User: The target is a DUF4219 domain-containing protein.

Target sequence: MAESQARIEMLNKRNFEIWKLQMEAVLIKNDRFTYLSEVAPPPEPKEAYGSWKIEDSKTKADLILCIQPIELNLVKYCLTAKDMWETLESTYLSKGPARKTNLLKSLL

Starting minibinder: SDEIEDYIEQIKDKVEELRDYGEENGDAEDVEIRIDALIDAYGDVPVGDDDEDIIIELLEDLLNALEVLFELYQEENNQ

Predicted starting complex, target first:
């Protein structure tokens, strides 16, 4: 099936930058990309919140299916897809160039 | 309702199928982690007695996610 060909590598400690681009593309294609940044609506009216939460849960499931099991501990208690996404970014982006520069200074 | 009970039974069957697969292939702990995460993702939706249609949609979506998970394991071992 064509959909099986679109599967991306699961998130691990080494592939966040590529994984992020591919995951964003999948969610854009599925019309759920906005749930990575959307603030939850108020709990009233109940119907609107329920409709939003269904799509948020689908987005969480999409992320879960693309994350290596050992990495899921980082995000398994997040309430929303937005919280999951922000947690992943803060975990993996904190190891960027500025952090490496500071380590080199400490060695010198 | 009968439809809700049907989906619950199908979900239970798929979970058992995944657990059997994990035991046979040495992936039992990883399979449990993913099953628990998927159930928790859909179980976070607040539902009450009047929300039968929402409950059915959530159960159908959970079943589909479990089927995708099983397909991922089959592809991993078949190839």
């Amino acid at each position: 099936m064509a959909e099986s060909q679109a599967r991306i590598e699961m998130l691990n400690k080494r592939n966040f930058e590529i994984w992020k681009l591919q995951m964003e593309a999948v969610l854009i294609k599925n019309d759920r990309f906005t749930y990575l940044s959307e603030v939850a609506p108020p709990p009233e009216p109940k119907e609107a919140y329920g409709s939003w939460k269904i799509e948020d849960s689908k987005t969480k499931a999409d992320l879960i299916l693309c994350i290596q099991p050992i990495e899921l501990n980082l995000v398994k208690y997040c309430l929303t897809a937005k919280d999951m996404w922000e947690t992943l970014e803060s975990t993996y982006l904190s190891k960027g160039p500025a952090r490496k520069t500071n380590l080199l200074k400490s060695l010198l | 309702s009968d439809e809700i009970e049907d989906y619950i039974e199908q979900i239970k069957d798929k979970v058992e199928e995944l657990r059997d697969y994990g035991e046979e292939n040495g992936d039992a702990e990883d399979v449990e982690i993913r099953i628990d995460a998927l159930i928790d993702a859909y179980g976070d939706v607040p539902v009450g007695d009047d929300d039968e249609d929402i409950i059915i949609e959530l159960l159908e979506d959970l079943l589909n996610a479990l089927e995708v998970l099983f397909e991922l394991y089959q592809e991993e071992n078949n190839q």

Advisor: All structures and outcomes here are computational predictions, assessed at the interface rather than measured.

User: What does I33L do to the binder?

Advisor: I33, in helix 2, rests against target P69 and L72. The mutation is predicted to be tolerated, with no gain, so the start remains the baseline. Leucine only grazes target P69, N73 and K76, suggesting that close packing here is dispensable.

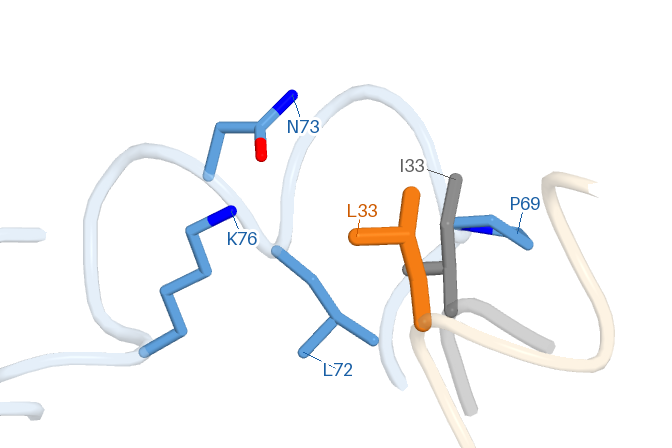
I33L beside target P69, L72, N73 and K76, with the old side chain gray, the new one orange and target residues blue. Only one of the repeated predictions is pictured each time, with dashes for its possible hydrogen bonds; a bond that most other predictions lack is treated as absent in the text.

User: What about L38E+Y42V+D61N?

Advisor: L38 contacts target A61, I64 and L65, Y42 meets target S57 and A61, and D61 forms a salt bridge with target K58. The variant is predicted to be severely damaging and is dropped. It has no reliable pose, but putting charge on a hydrophobic patch may contribute.

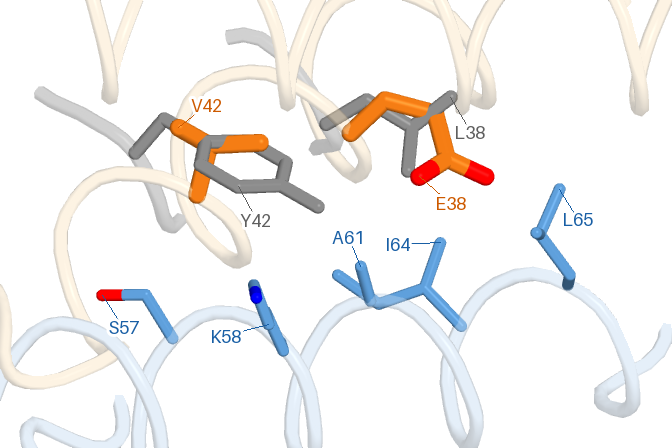
Y42V and L38E overlaid on the baseline pose, near target S57, A61, I64 and L65.

User: And A41R+D61Q+L72V?

Advisor: A41 touches target K60, and its backbone hydrogen-bonds to target S57. D61 pairs with target K58, while binder L72 skims target M10 and L65. These mutations are predicted to be highly damaging and are discarded. The binder's placement becomes uncertain; arginine may be too large for alanine's space.

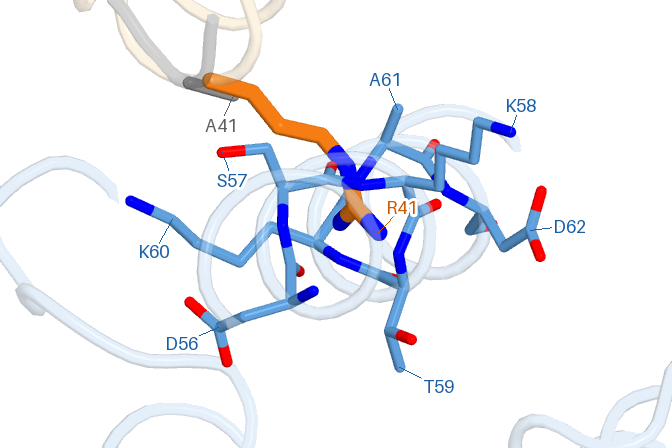
A41R overlaid on the baseline pose, near target S57, K60 and A61.

User: How does A41I+V45I+L72Y+E75D fare?

Advisor: A41 sits against target S57 and K60, and loop residue V45 against target K53. Binder L72 makes only glancing contact, and E75 nothing steady. The set is predicted to be very damaging, so the baseline stands. No dependable pose emerges, and crowding at position 41 is just one possible cause.

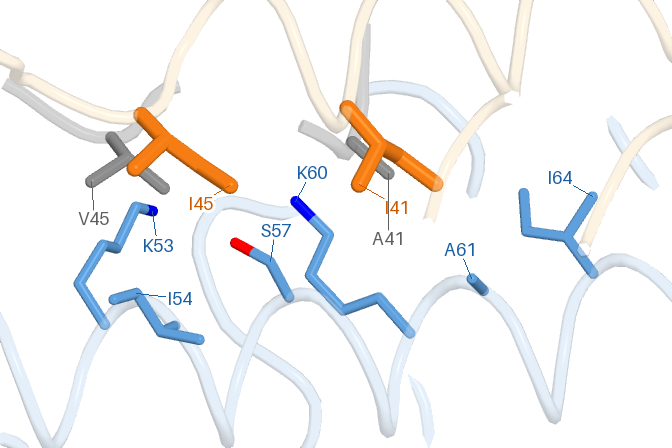
A41I and V45I beside target K53, I54, S57 and K60.

User: What happens with A41F+I54K+E57K+L58I?

Advisor: A41 adjoins target S57 and K60. Binder I54, E57 and, faintly, L58 touch target I54, and E57 also pairs with target K58. This variant is predicted to be strongly damaging and is set aside. Its pose is unresolved, though phenylalanine could clash and the new lysines could repel target K58.

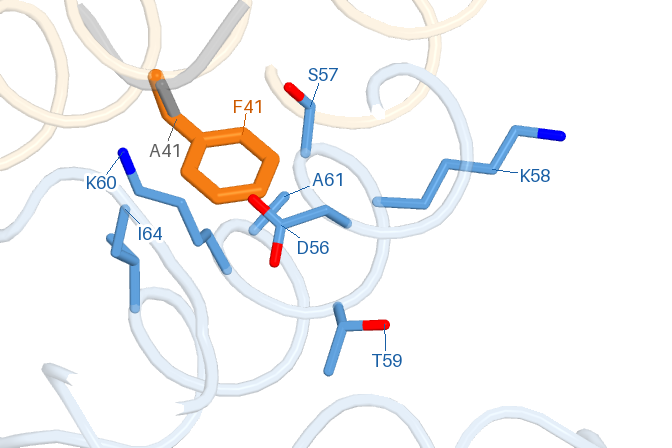
A41F overlaid on the baseline pose, near target S57, K60 and I64.

User: What about Y42F?

Advisor: Y42, in helix 2, lies against target S57 and A61. Removing its hydroxyl is predicted to be strongly advantageous, making this the baseline. F42 keeps both contacts, the A41 backbone gains a hydrogen bond to target K53, and binder I54 and L58 reach target G50 and K53, respectively. R34 loses target M10, and D61 its salt bridge. A less polar ring probably settles more easily against this surface.

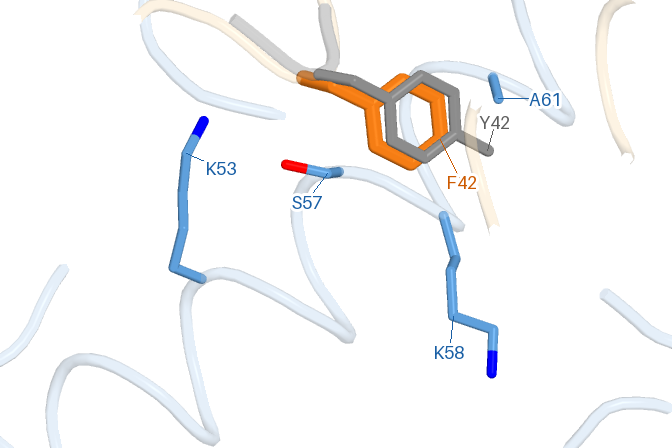
Y42F beside target K53, S57, K58 and A61.

User: And I33L+I54V+E76A?

Advisor: I33 contacts target P69 and L72, binder I54 meets target G50 and I54, and E76 brushes target R7. Together the mutations are predicted to be severely damaging and are not kept. No trustworthy pose explains why, although the earlier tolerance of I33L points toward the other two.

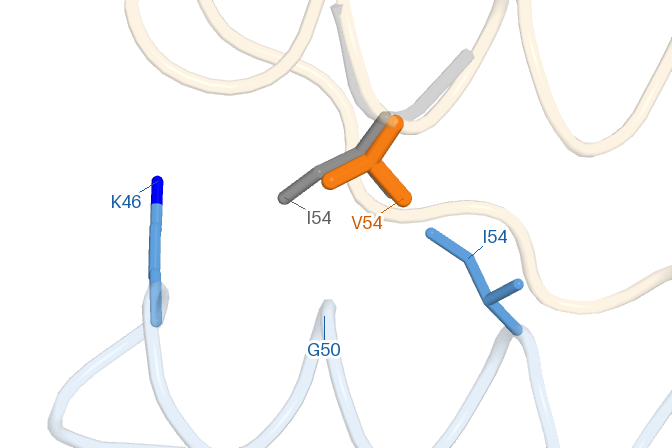
Binder I54V beside target K46, G50 and I54.

User: What does D44Q do?

Advisor: D44, at the end of helix 2, has no stable target contact. Glutamine is predicted to be damaging, leaving the baseline unchanged. It hydrogen-bonds to target K53 and K60, and R34 bonds to the target I67 backbone, but the contacts gained with Y42F disappear and E57 nears the like-charged target E55. Those costs may outweigh the new bonds.

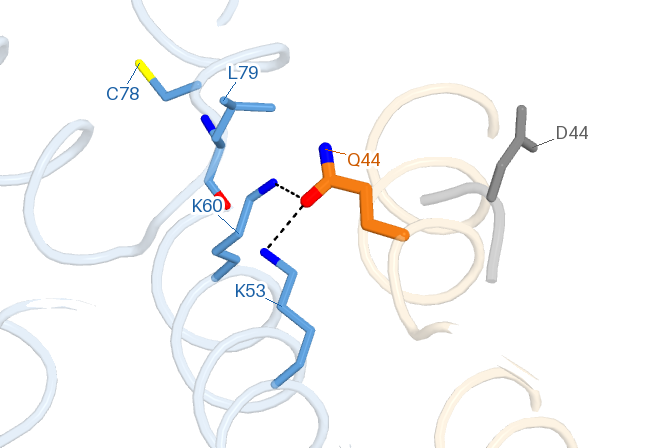
D44Q beside target K53, K60, C78 and L79.

User: How about V68T?

Advisor: V68, in helix 3, leans on target L65. The swap is predicted to be tolerated but is not adopted. Threonine keeps the contact, probably because its branched shape resembles valine's.

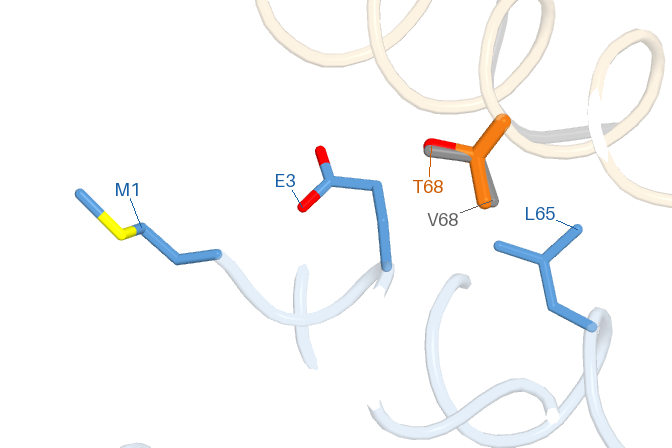
V68T beside target M1, E3 and L65.

User: And D6S?

Advisor: D6, in helix 1, has no lasting contact with the target. The prediction is neutral, and the baseline stays. Serine makes no steady contact either, consistent with a position outside the interface.

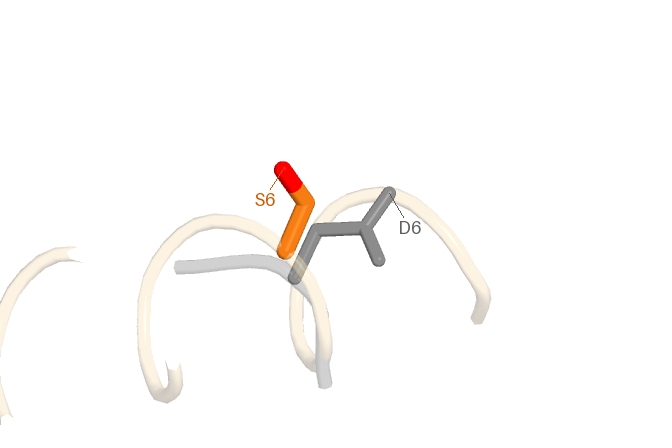
D6S, with no target residue close enough to draw.

User: What about D30W+R34Y+E57M+L69V?

Advisor: D30 and R34 touch target P69, E57 meets target I54, and L69 meets target L65. The combination is predicted to be damaging and is dropped. W30 and M57 retain their contacts, and binder L72 gains target M10. Y34 spreads across target I64, P69 and L72 and hydrogen-bonds to the target I67 backbone. However, V69 scarcely reaches target L65; that looser fit, or losing the acid near target K58, might explain the decline.

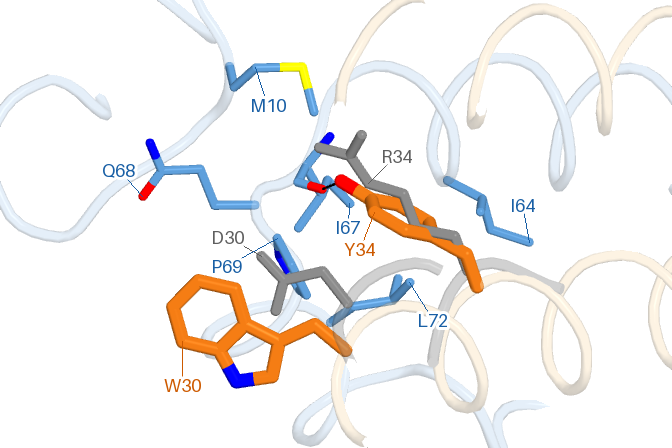
R34Y and D30W beside target I64, I67, P69 and L72.

User: How does R34Y+A37L+D44Q fare?

Advisor: R34 touches target P69, A37 touches target I64, and D44 has no steady partner. This variant is predicted to be advantageous and becomes the baseline. Y34 repeats the packing and backbone bond just described, while L37 spans target I64, L72 and K76. Q44 makes only marginal contacts, and I33 loses target P69. Fuller hydrophobic coverage plausibly helps, though no mutation can take sole credit.

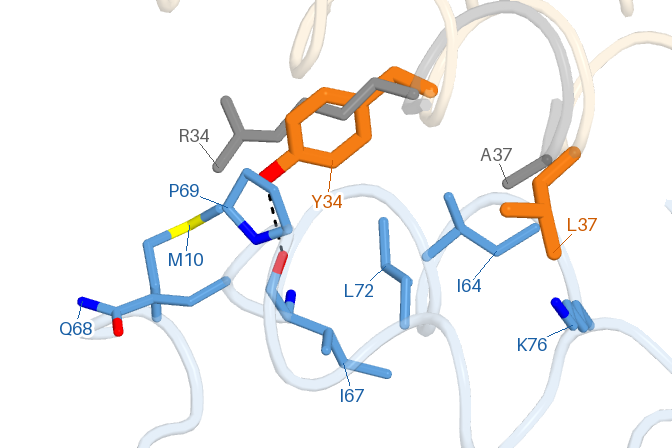
R34Y and A37L beside target I64, I67, P69, L72 and K76.

User: What happens with A41G?

Advisor: A41 nestles against target K60, with backbone hydrogen bonds to target K53 and S57. Glycine is predicted to be damaging, so alanine stays. Only the S57 bond survives, suggesting that the methyl group supplies packing and steadies the helix.

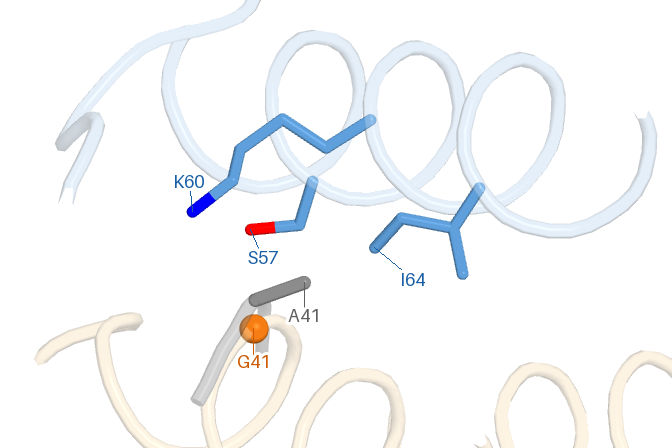
A41G beside target S57, K60 and I64.

User: And V68T on this baseline?

Advisor: V68 still contacts target L65. Again the mutation is predicted to be tolerated, without being carried forward. T68 preserves the contact, so a hydroxyl seems acceptable here.

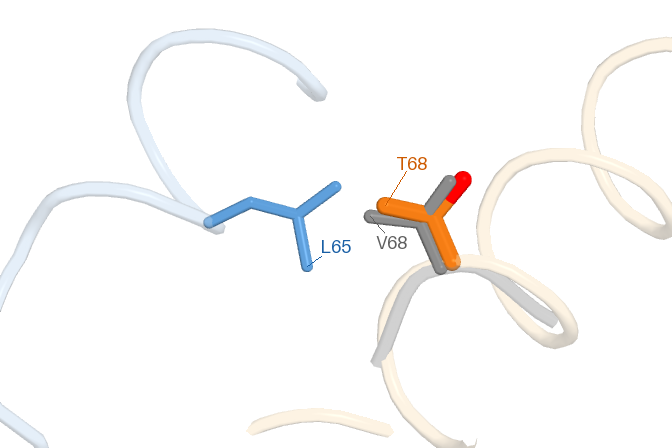
V68T beside target L65.

User: What about Y34R+L38M+A41Q+E57Q?

Advisor: Y34 engages target I64, I67, P69 and L72, and L38 covers target A61, I64 and L65. A41 meets target K53, S57 and K60, while E57 touches target I54. The variant is predicted to be highly damaging and is discarded. It cannot be placed reliably; losing the ring and enlarging position 41 are both plausible causes.

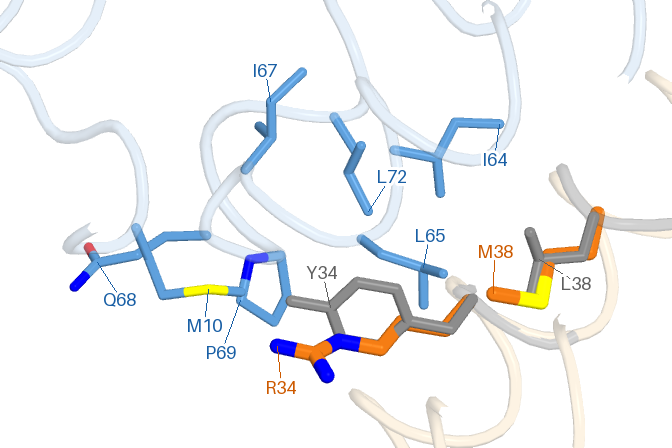
Y34R and L38M overlaid on the baseline pose, near target I64, L65, P69 and L72.

User: How about Y34L+V45Y+L58K?

Advisor: Y34 has those same partners, V45 touches target K53, and L58 lies against target K53 and I54. Predicted to be very damaging, this set is also dropped. The pose is uncertain, but leucine cannot supply tyrosine's hydrogen bond, and the added lysine may repel target K53.

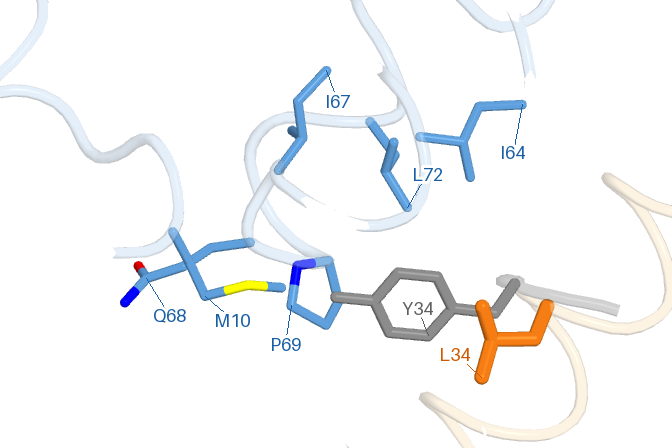
Y34L overlaid on the baseline pose, near target I64, I67, P69 and L72.

User: And I33L+L58V+D61S+L72Q?

Advisor: I33 contacts target L72, L58 meets target K53 and I54, D61 touches target K58, and binder L72 grazes target L65. The combination is predicted to be advantageous and becomes the baseline. L33, V58 and S61 keep target L72, I54 and K58, respectively. Q72 hydrogen-bonds to the target L65 backbone, and P46 gains target K46, G50 and K53. The new bond and closer loop may help, though the individual effects are not separated.

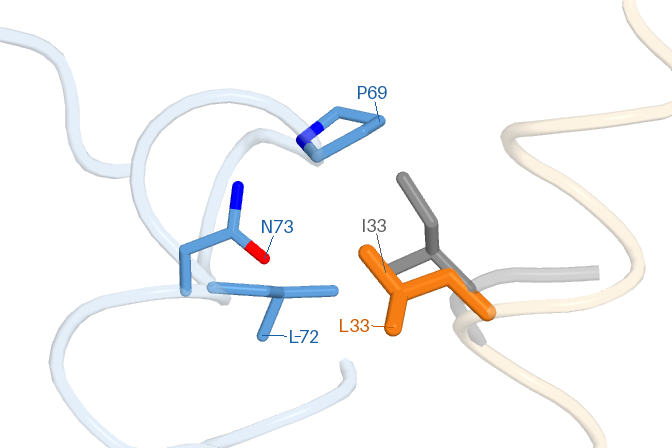
I33L beside target P69, L72 and N73.

User: Which design is best overall?

Advisor: It carries I33L+R34Y+A37L+Y42F+D44Q+L58V+D61S+L72Q, a combination predicted to be strongly advantageous over the start, with a confidently modelled interface.

Final sequence: SDEIEDYIEQIKDKVEELRDYGEENGDAEDVELYIDLLIDAFGQVPVGDDDEDIIIEVLESLLNALEVLFEQYQEENNQ

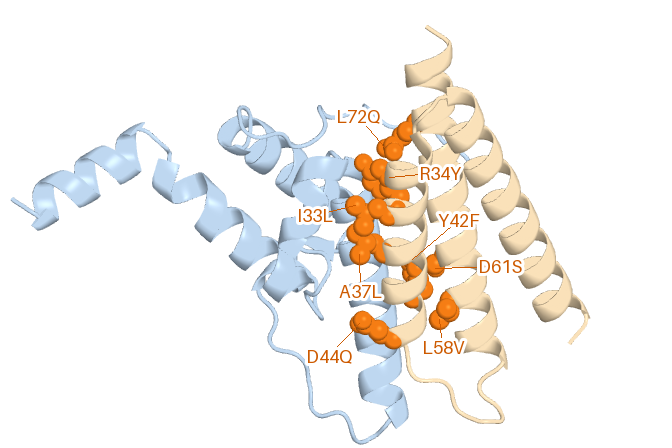
The final complex, with the target pale blue, the binder pale orange and side chains that differ from the start as orange spheres.

User: What does this target want from a binder?

Advisor: The predictions favor a hydrophobic face on helix 2, with Y34, L37 and L38 covering target A61, I64, P69 and L72, and tyrosine also bonding to the target I67 backbone. Phenylalanine at binder position 42 is the clearest single gain. Position 41 appears to suit alanine: glycine is damaging, and every larger replacement fares badly, though always alongside other mutations.

Around that core, the models favor nonpolar V45, P46 and V58 against the target helix bearing Y49, K53 and I54. On helix 3, V68 and L69 cover target L65, Q72 bonds to its backbone, and acidic E57 and E75 pair with target K58 and R7. Binder positions 6, 33 and 68 accept the modest changes tried.

The predictions argue against bulk at position 41 and, more tentatively, against charge at position 38, lysines facing target K53 and K58, and hydrogen bonds gained at the expense of existing packing.